The target is a DUF6291 domain-containing protein from Bacillota, possibly a single domain of it, with the sequence: MNRKKSFILYHDYRQHLELLSDEEKGKLLMALFEYSEDGVIPDFDGMLKMAFSFIKAQIDRDAAKYAAVCEKNRENIQRRWKKEDAEA

The starting binder is a nanobody (VHH) of 124 residues: EVQLVESGGGLVRAGGSLRLSCAASLRNLDSRPSMFGWFRQDPGKEREFVAAINTDTGVTSYPDSVKGRFTISKDNARNAVYLQMNNLKPEDTAVYYCAVNIFGLSSYKGFDYWGQGTQVTVSS

Backbone model:
Amino acid sequence: MNRKKSFILYHDYRQHLELLSDEEKGKLLMALFEYSEDGVIPDFDGMLKMAFSFIKAQIDRDAAKYAAVCEKNRENIQRRWKKEDAEA
Amino acid sequence: EVQLVESGGGLVRAGGSLRLSCAASLRNLDSRPSMFGWFRQDPGKEREFVAAINTDTGVTSYPDSVKGRFTISKDNARNAVYLQMNNLKPEDTAVYYCAVNIFGLSSYKGFDYWGQGTQVTVSS
Repeated sequence: MNRKKSFILYHDYRQHLELLSDEEKGKLLMALFEYSEDGVIPDFDGMLKMAFSFIKAQIDRDAAKYAAVCEKNRENIQRRWKKEDAEA
Repeated sequence: EVQLVESGGGLVRAGGSLRLSCAASLRNLDSRPSMFGWFRQDPGKEREFVAAINTDTGVTSYPDSVKGRFTISKDNARNAVYLQMNNLKPEDTAVYYCAVNIFGLSSYKGFDYWGQGTQVTVSS
């Protein structure tokens, strides 16, 4: 299935990062990659846990939108192929 | 613009309970991810994080000092956030502040909107 090769960090998430130390920002960044790629949910607490929760929710929404677009495109391609076969 | 009003503070004996409320005055909050937090502060000390809730997902966080005793929750119908404080101890005495971080409305500096605080005093 077509997984996204990227995730988006929106400017509005900067406000959550401002609550974090530089070390915590680094942990968050790597956790977001691991979550986006492999579904790994970190064992965080404090403001780090809260920041992760907001960004995870957006990653999930974006992934669902992408999957829906991929499914619609696949359906359109299949429909066109069936029409072309029938006309042949 | 957001205004936060805390209520429910007061004097209580050790081992007792209090429930703090934070009412928000922003009409379009229900459509925006928000983080509400409770903080507390004694004079001359730095503010201490007490509880937070992600209103989009329901995820909460607490420091070890209050885990198992304090519970943050939200009331979707009233646009309000609560802090249930059980088994209170004298060291919980402080001014408690509600704060909010609203996706798309806050500055890039964390919590921009704060209440004026409510006093909680726990006597021995």

Residues are numbered sequentially along each chain, not by an antibody scheme. All structures and outcomes described here are computed predictions, plausible but untested by experiment.

The site is mainly helical and joins two stretches of the target, D12 to L19 and D45 to R61. Binder CDR3 meets the first, while CDR1, CDR2 and framework residue F49 meet the second, including the hydrophobic target residues M47, M50 and F54. Each mutant is built on the running best, initially the starting design, and compared with it.

## P33F+V59L

The P33F+V59L mutant shows poorer predicted binding. In CDR1, P33 rests on target F54, whereas F33 lies against target D12 and Y13 and makes backbone hydrogen bonds to Q15 and H16. In CDR2, L59 adds target M50 to the valine's contacts with K49 and S53. Leaving F54 may outweigh these gains, but neither mutation is tested alone.

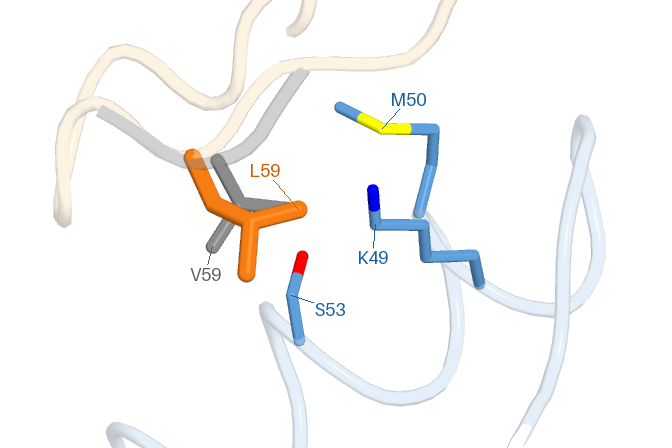
V59L beside target K49, M50 and S53, with the old side chain gray, the new one orange and target residues blue. Here and below, any dashes link polar atoms that lie close in one sampled model; some don't hold up in repeat predictions, and the text doesn't count them.

## N54M+T57L+G110W

For N54M+T57L+G110W, the prediction is a setback. Binder N54 in CDR2 hydrogen-bonds to target S53 and touches F54, while binder T57 and G110 only graze the site. The mutant cannot be placed reliably, so any explanation is an inference: methionine lacks the bonding amide, and tryptophan may be too large for the glycine's place in CDR3.

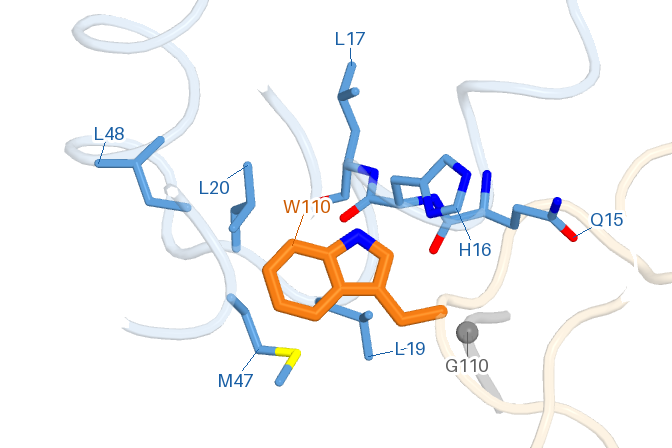
G110W, with the mutant laid onto the earlier pose, near target Q15, H16, L19 and M47.

## T57Q+K109N

The T57Q+K109N mutant is expected to bind far less avidly than the running best. T57 in CDR2 just brushes target S53 and A57, as K109 in CDR3 does target E18. Such light contacts do not explain the loss, and the mutant's binding mode is uncertain.

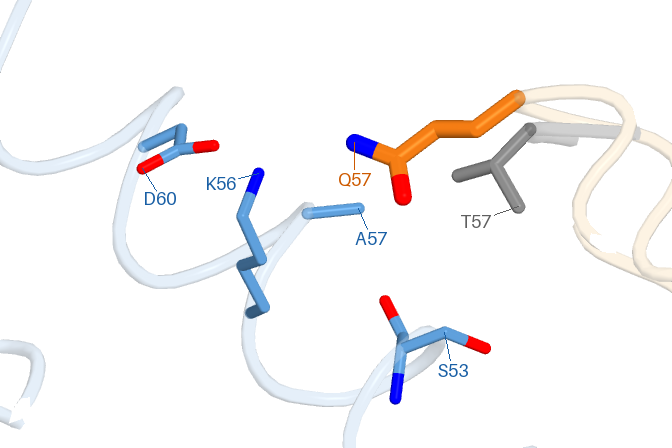
T57Q near target S53, K56, A57 and D60.

## P33V+A52M+V59L

In the model, P33V+A52M+V59L behaves as a severely compromised binder, with no dependable placement. Beforehand, binder P33 touches target F54, A52 sits against target M50, and V59 lies on target K49 and S53. A long methionine replacing the CDR2 alanine could crowd M50, although the other mutations may contribute.

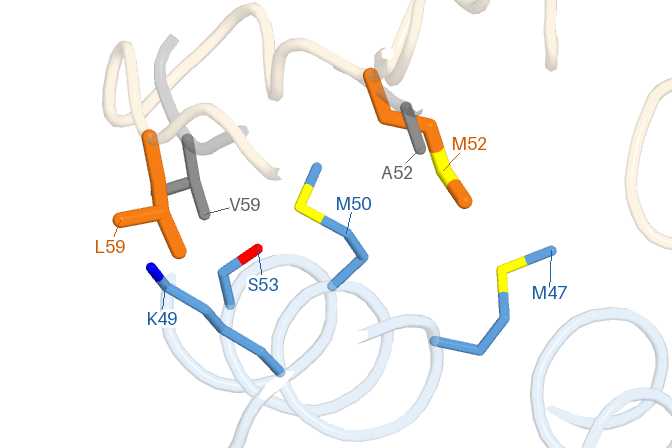
V59L and A52M beside target M47, K49, M50 and S53.

## N54S+S107L

The N54S+S107L mutant shows much poorer computed binding, and its contacts are unresolved. Serine may be too short to reproduce the hydrogen bond from binder N54 to target S53 or its packing against F54. S107L also puts a larger, nonpolar group at a CDR3 position that only skims target Q15.

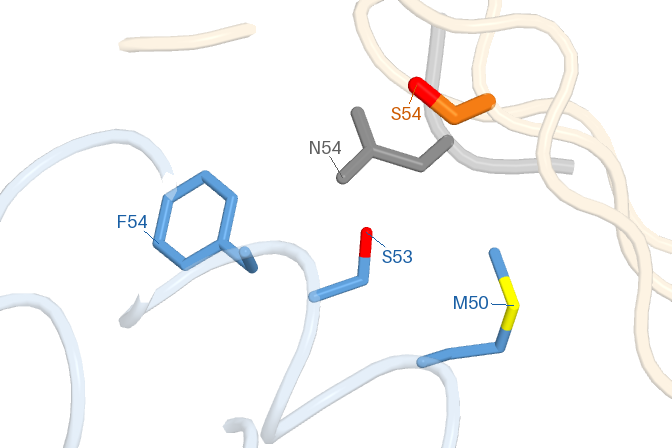
N54S beside target M50, S53 and F54.

## D56L+S106T

D56L+S106T amounts to a large predicted setback. D56 in CDR2 forms a salt bridge with target R61, which leucine cannot do, while S106 in CDR3 hardly reaches target Q15. The lost charge pair is the more plausible cause, though there is no trustworthy mutant complex to confirm it.

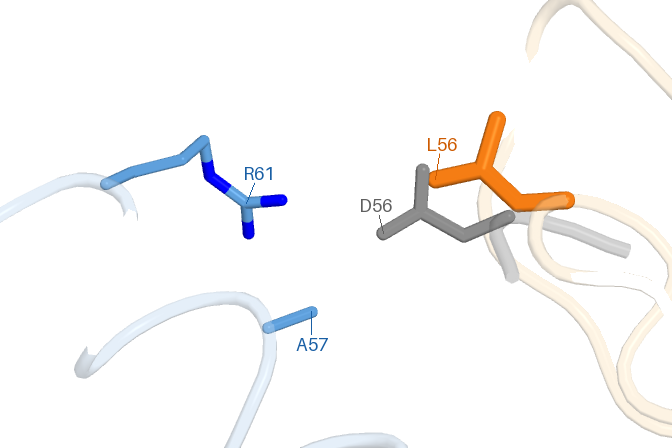
D56L beside target A57 and R61.

## P33Y+G110S+F111V

The P33Y+G110S+F111V mutant is predicted to bind far less avidly than the running best, still the starting design. Its orientation is undetermined. In CDR3, valine may fall short of target L19, which F111 covers, and serine adds bulk at position 110 near target Q15. Tyrosine also replaces the compact proline against target F54.

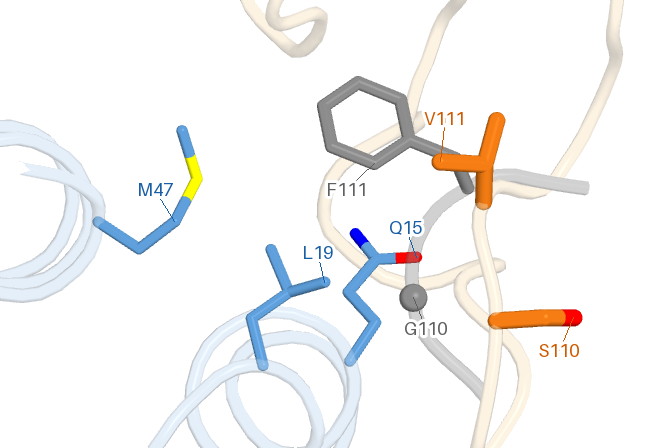
G110S and F111V, with the mutant laid onto the earlier pose, near target Q15, L19 and M47.

## N101L+F103P

Mutant N101L+F103P is modelled as a greatly improved binder and becomes the running best. In CDR3, N101 hydrogen-bonds to target Q15; leucine gives up that bond but packs against both Q15 and H16. P103 keeps the phenylalanine's contact with target D12 and releases Y13. Elsewhere, binder M35 gains contact with target H16, and the backbone of binder G110 now hydrogen-bonds to Q15.

Target Q15 thus keeps a polar partner while acquiring a nonpolar neighbour, and proline may stiffen the loop in a suitable shape. The two mutations arrive together, so the gain belongs to the pair.

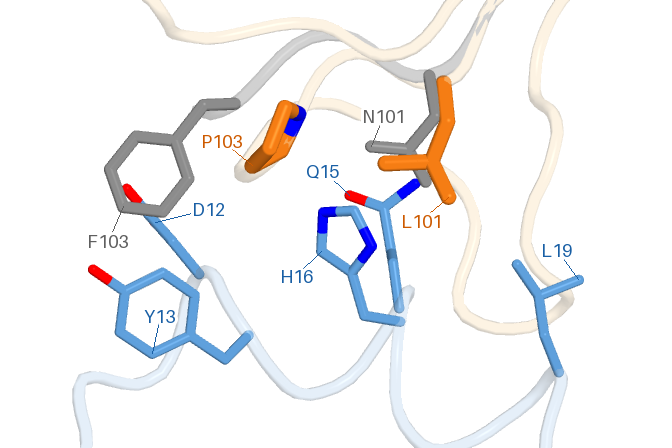
F103P and N101L beside target D12, Y13, Q15, H16 and L19.

## M35Y+L101I

The M35Y+L101I mutant shows much weaker predicted binding and has no well-defined placement. M35 in CDR1 touches target H16, M47, M50 and F54, linking both stretches of the site. A rigid tyrosine may not fit where flexible methionine does, and isoleucine's earlier branch could disturb the packing of binder position 101 against target Q15 and H16.

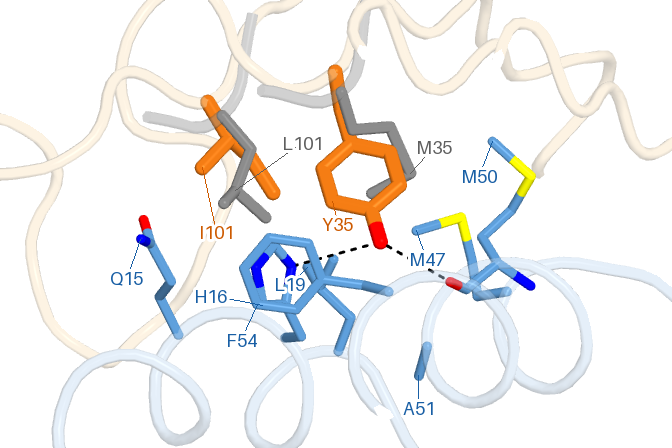
M35Y and L101I among target Q15, H16, M47, M50 and F54.

## L101M+I102V+G110R

The computed result for L101M+I102V+G110R is a major setback. All these CDR3 positions face target Q15: L101 packs against it and H16, I102 brushes it, and G110 bonds to it through the backbone. The new contacts are uncertain, but arginine in place of glycine could distort the loop, and methionine may fit less snugly than leucine.

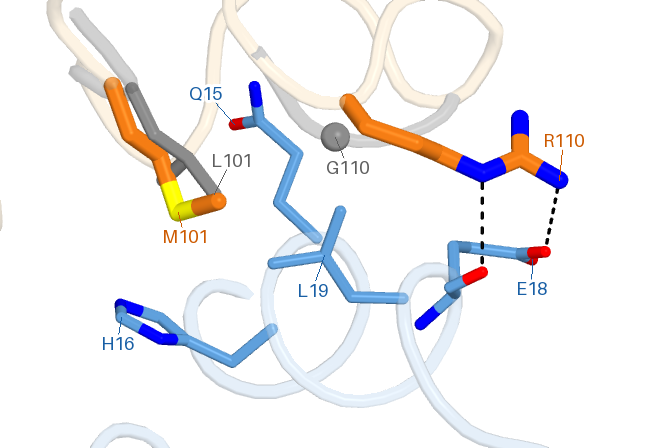
L101M and G110R beside target Q15, H16, E18 and L19.

## S34G+T55E+D112I

The S34G+T55E+D112I mutant is expected to bind much less tightly than the running best. There, D112 in CDR3 hydrogen-bonds to target Q15, while S34 in CDR1 and T55 in CDR2 scarcely touch target F54. No reliable complex emerges for the mutant; losing a polar side chain beside Q15 is one possible reason.

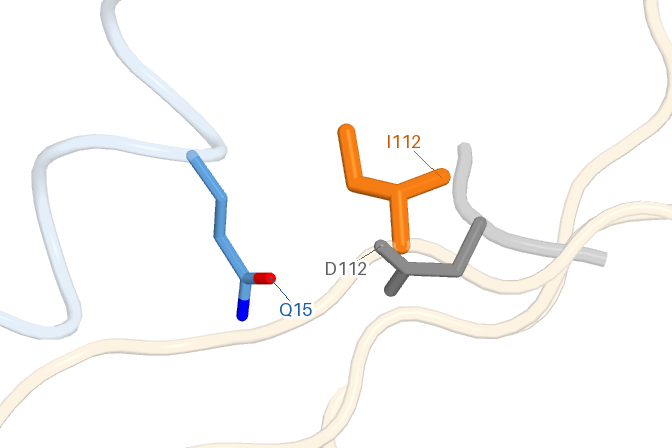
D112I beside target Q15.

## V59W+S61Q

In the model, V59W+S61Q behaves as a badly compromised binder of uncertain orientation. In CDR2, S61 hydrogen-bonds to the backbone of target G46 and nestles against G46 and M50, while V59 lies on target K49 and S53. Both replacements are larger and may prevent this close approach.

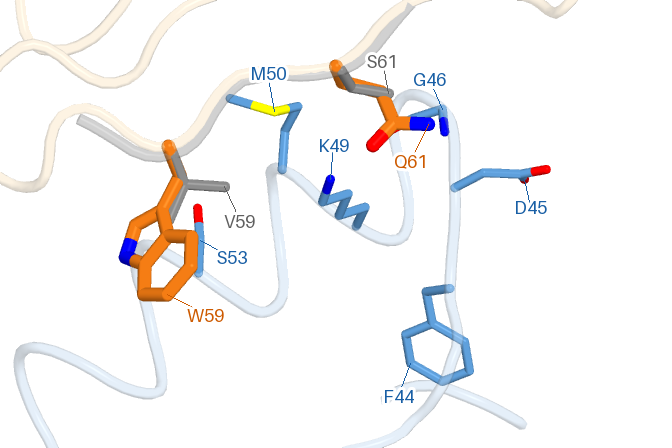
S61Q and V59W, with the mutant laid onto the earlier pose, near target G46, K49, M50 and S53.

## V59R+T60W+F111T

The V59R+T60W+F111T mutant shows far poorer predicted binding, and its interface cannot be assigned. Arginine would bring a positive charge near target K49, which binder V59 touches and T60 bonds through its backbone. Threonine at binder position 111 also removes the ring that rests on target L19 and M47. Either change, or the bulky tryptophan, could be responsible.

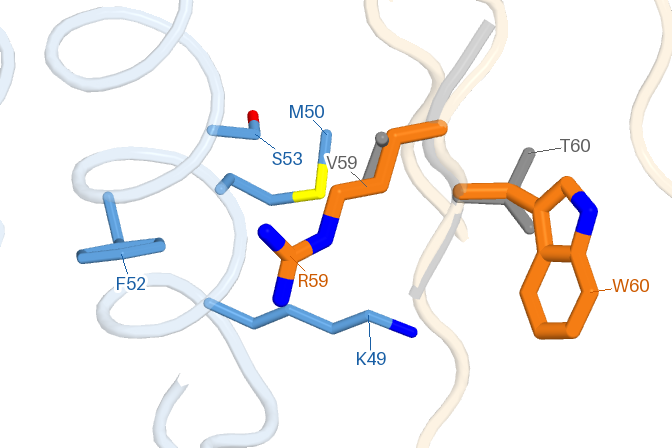
V59R and T60W, with the mutant laid onto the earlier pose, near target K49, M50, F52 and S53.

## S61Y+P103G

For S61Y+P103G, the prediction is a large setback, with no settled binding mode. Tyrosine is probably too big for the place of binder S61 against target G46 and M50. Glycine removes the proline ring that touches target D12 and may loosen CDR3.

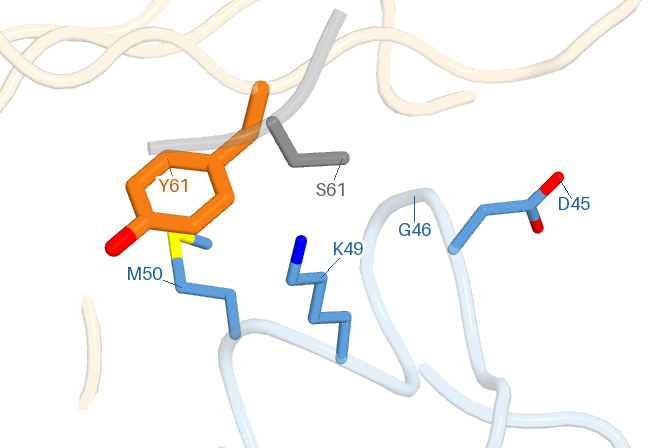
S61Y beside target D45, G46, K49 and M50.

## S31G+P33R+T60D

The S31G+P33R+T60D mutant is predicted to bind more avidly than the running best, and all three mutations are carried forward. In CDR1, position 31 has no consistent target contact before or after, and R33 trades the proline's contact with target F54 for packing against R61. In CDR2, D60 keeps the backbone hydrogen bond to target K49.

These contacts do not readily explain the gain, since binder R33 brings a like charge close to target R61. Arginines can stack despite their charge, and aspartate may complement the nearby lysine, but both ideas are conjecture.

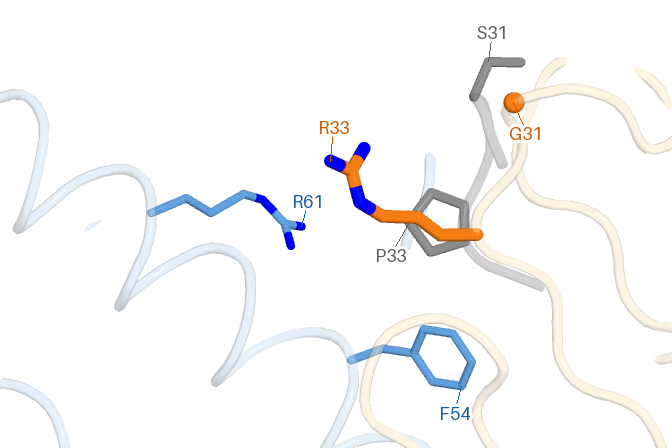
P33R and S31G, shown with target F54 and R61.

## N54S+G104Y+F111Q

Mutant N54S+G104Y+F111Q is modelled as a much weaker binder than the new running best and cannot be positioned with confidence. Serine again shortens the binder side chain that meets target S53 and F54, and polar glutamine seems a poor substitute for F111 against target L19 and M47. Tyrosine adds bulk in CDR3 where G104 only grazes target D12 and Q15.

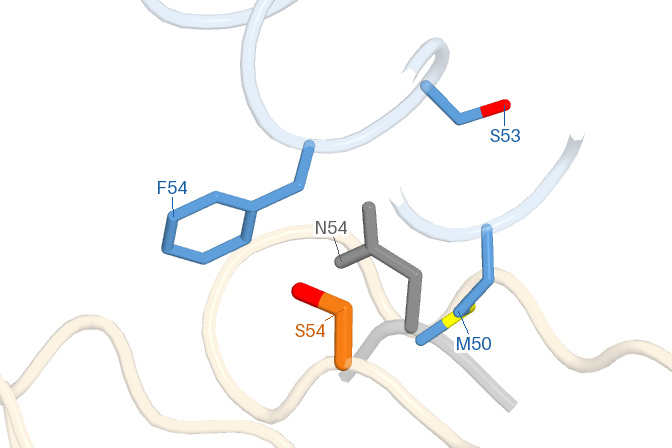
N54S near target M50, S53 and F54.

## M35Y+L101H+P103F

The M35Y+L101H+P103F mutant shows far poorer computed binding, with its contacts left undefined. Polar rings replace binder M35 and L101, both of which touch target H16, and the proline against target D12 reverts to phenylalanine. The region around H16 may prefer aliphatic side chains, although the mutations cannot be judged separately.

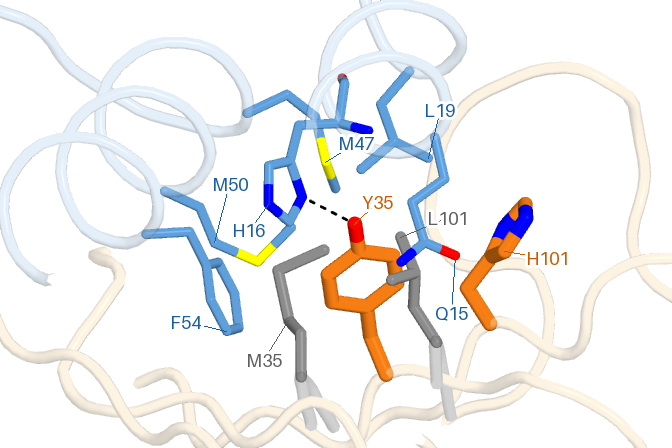
M35Y and L101H among target Q15, H16, M47, M50 and F54.

## N54I+L101S+P103F

N54I+L101S+P103F is a large predicted setback. Binder I54 packs against target M50, S53 and F54 but loses the hydrogen bond to S53. S101 hydrogen-bonds to target Q15 and H16, keeping the leucine's packing only at H16. F103 spreads beyond target D12 to Y10, Y13, F54 and Q58, and binder R33 gains packing against F54 and hydrogen bonds to its backbone and to Q58.

Additional contacts therefore need not improve a design. They may fail to repay the loss of the asparagine's bond, the leucine's bulk or the proline's rigidity.

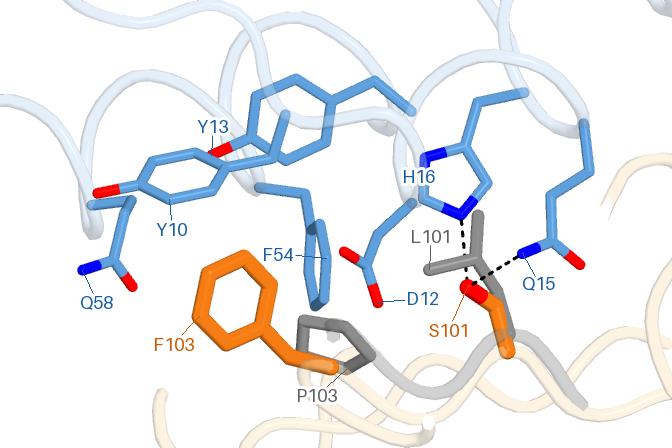
P103F and L101S, with the old binder laid onto the new pose, near target Y10, D12, Y13, Q15, H16, F54 and Q58.

## M35I+V59T

The M35I+V59T mutant is expected to bind far less avidly than the running best. Binder I35 retains target H16 and M50 but no longer reaches M47 or F54, while T59 touches target K49 as well as S53. Target F54 also loses contact with binder N54 and gains it with P103. The shorter, branched isoleucine probably underfills the hydrophobic patch, though V59T may share the cost.

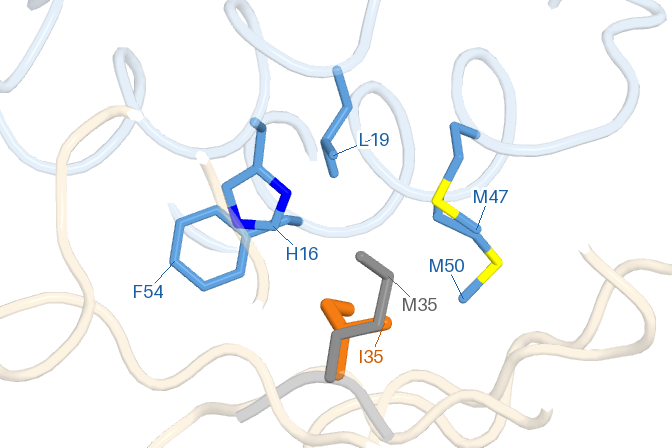
M35I among target H16, L19, M47, M50 and F54.

## The resulting design

The overall best design is S31G+P33R+T60D+N101L+F103P, which has a confidently modelled interface and is predicted to bind far better than the start. Its sequence is: EVQLVESGGGLVRAGGSLRLSCAASLRNLDGRRSMFGWFRQDPGKEREFVAAINTDTGVDSYPDSVKGRFTISKDNARNAVYLQMNNLKPEDTAVYYCAVLIPGLSSYKGFDYWGQGTQVTVSS

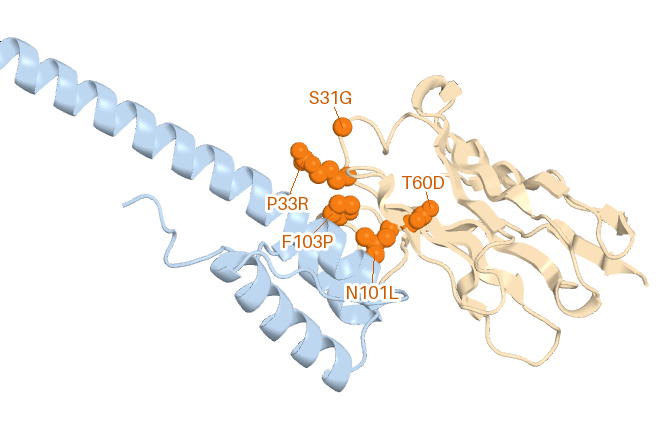
The whole final complex, with the target pale blue, the binder pale orange and side chains that differ from the start as orange spheres.

The predictions favor a binder that covers the target's hydrophobic residues with closely fitting side chains. Flexible M35 spans target H16, M47, M50 and F54, small A52 sits against M50, aromatic F49 and F111 meet M47, and F111 also covers L19. In CDR3, the favored pairing is leucine at 101 against target Q15 and H16 with proline at 103 against D12, while binder Y108 rests on target R14.

Around this centre, the favored designs keep small or polar partners: binder N54 for target S53, D56 for target R61, S61 for the backbone of target G46, and D112 and the G110 backbone for target Q15. Binder positions 31, 33 and 60 accept change, at least as glycine, arginine and aspartate together, with the backbone bond to target K49 preserved.

Because every mutant combines mutations, warnings about single positions remain inferences. Within that limit, the predictions argue against ringed or β-branched replacements for binder M35, added bulk at 52, 59, 61 and 110, smaller or polar residues at 111, and removal of the polar side chains at 54, 56 and 112.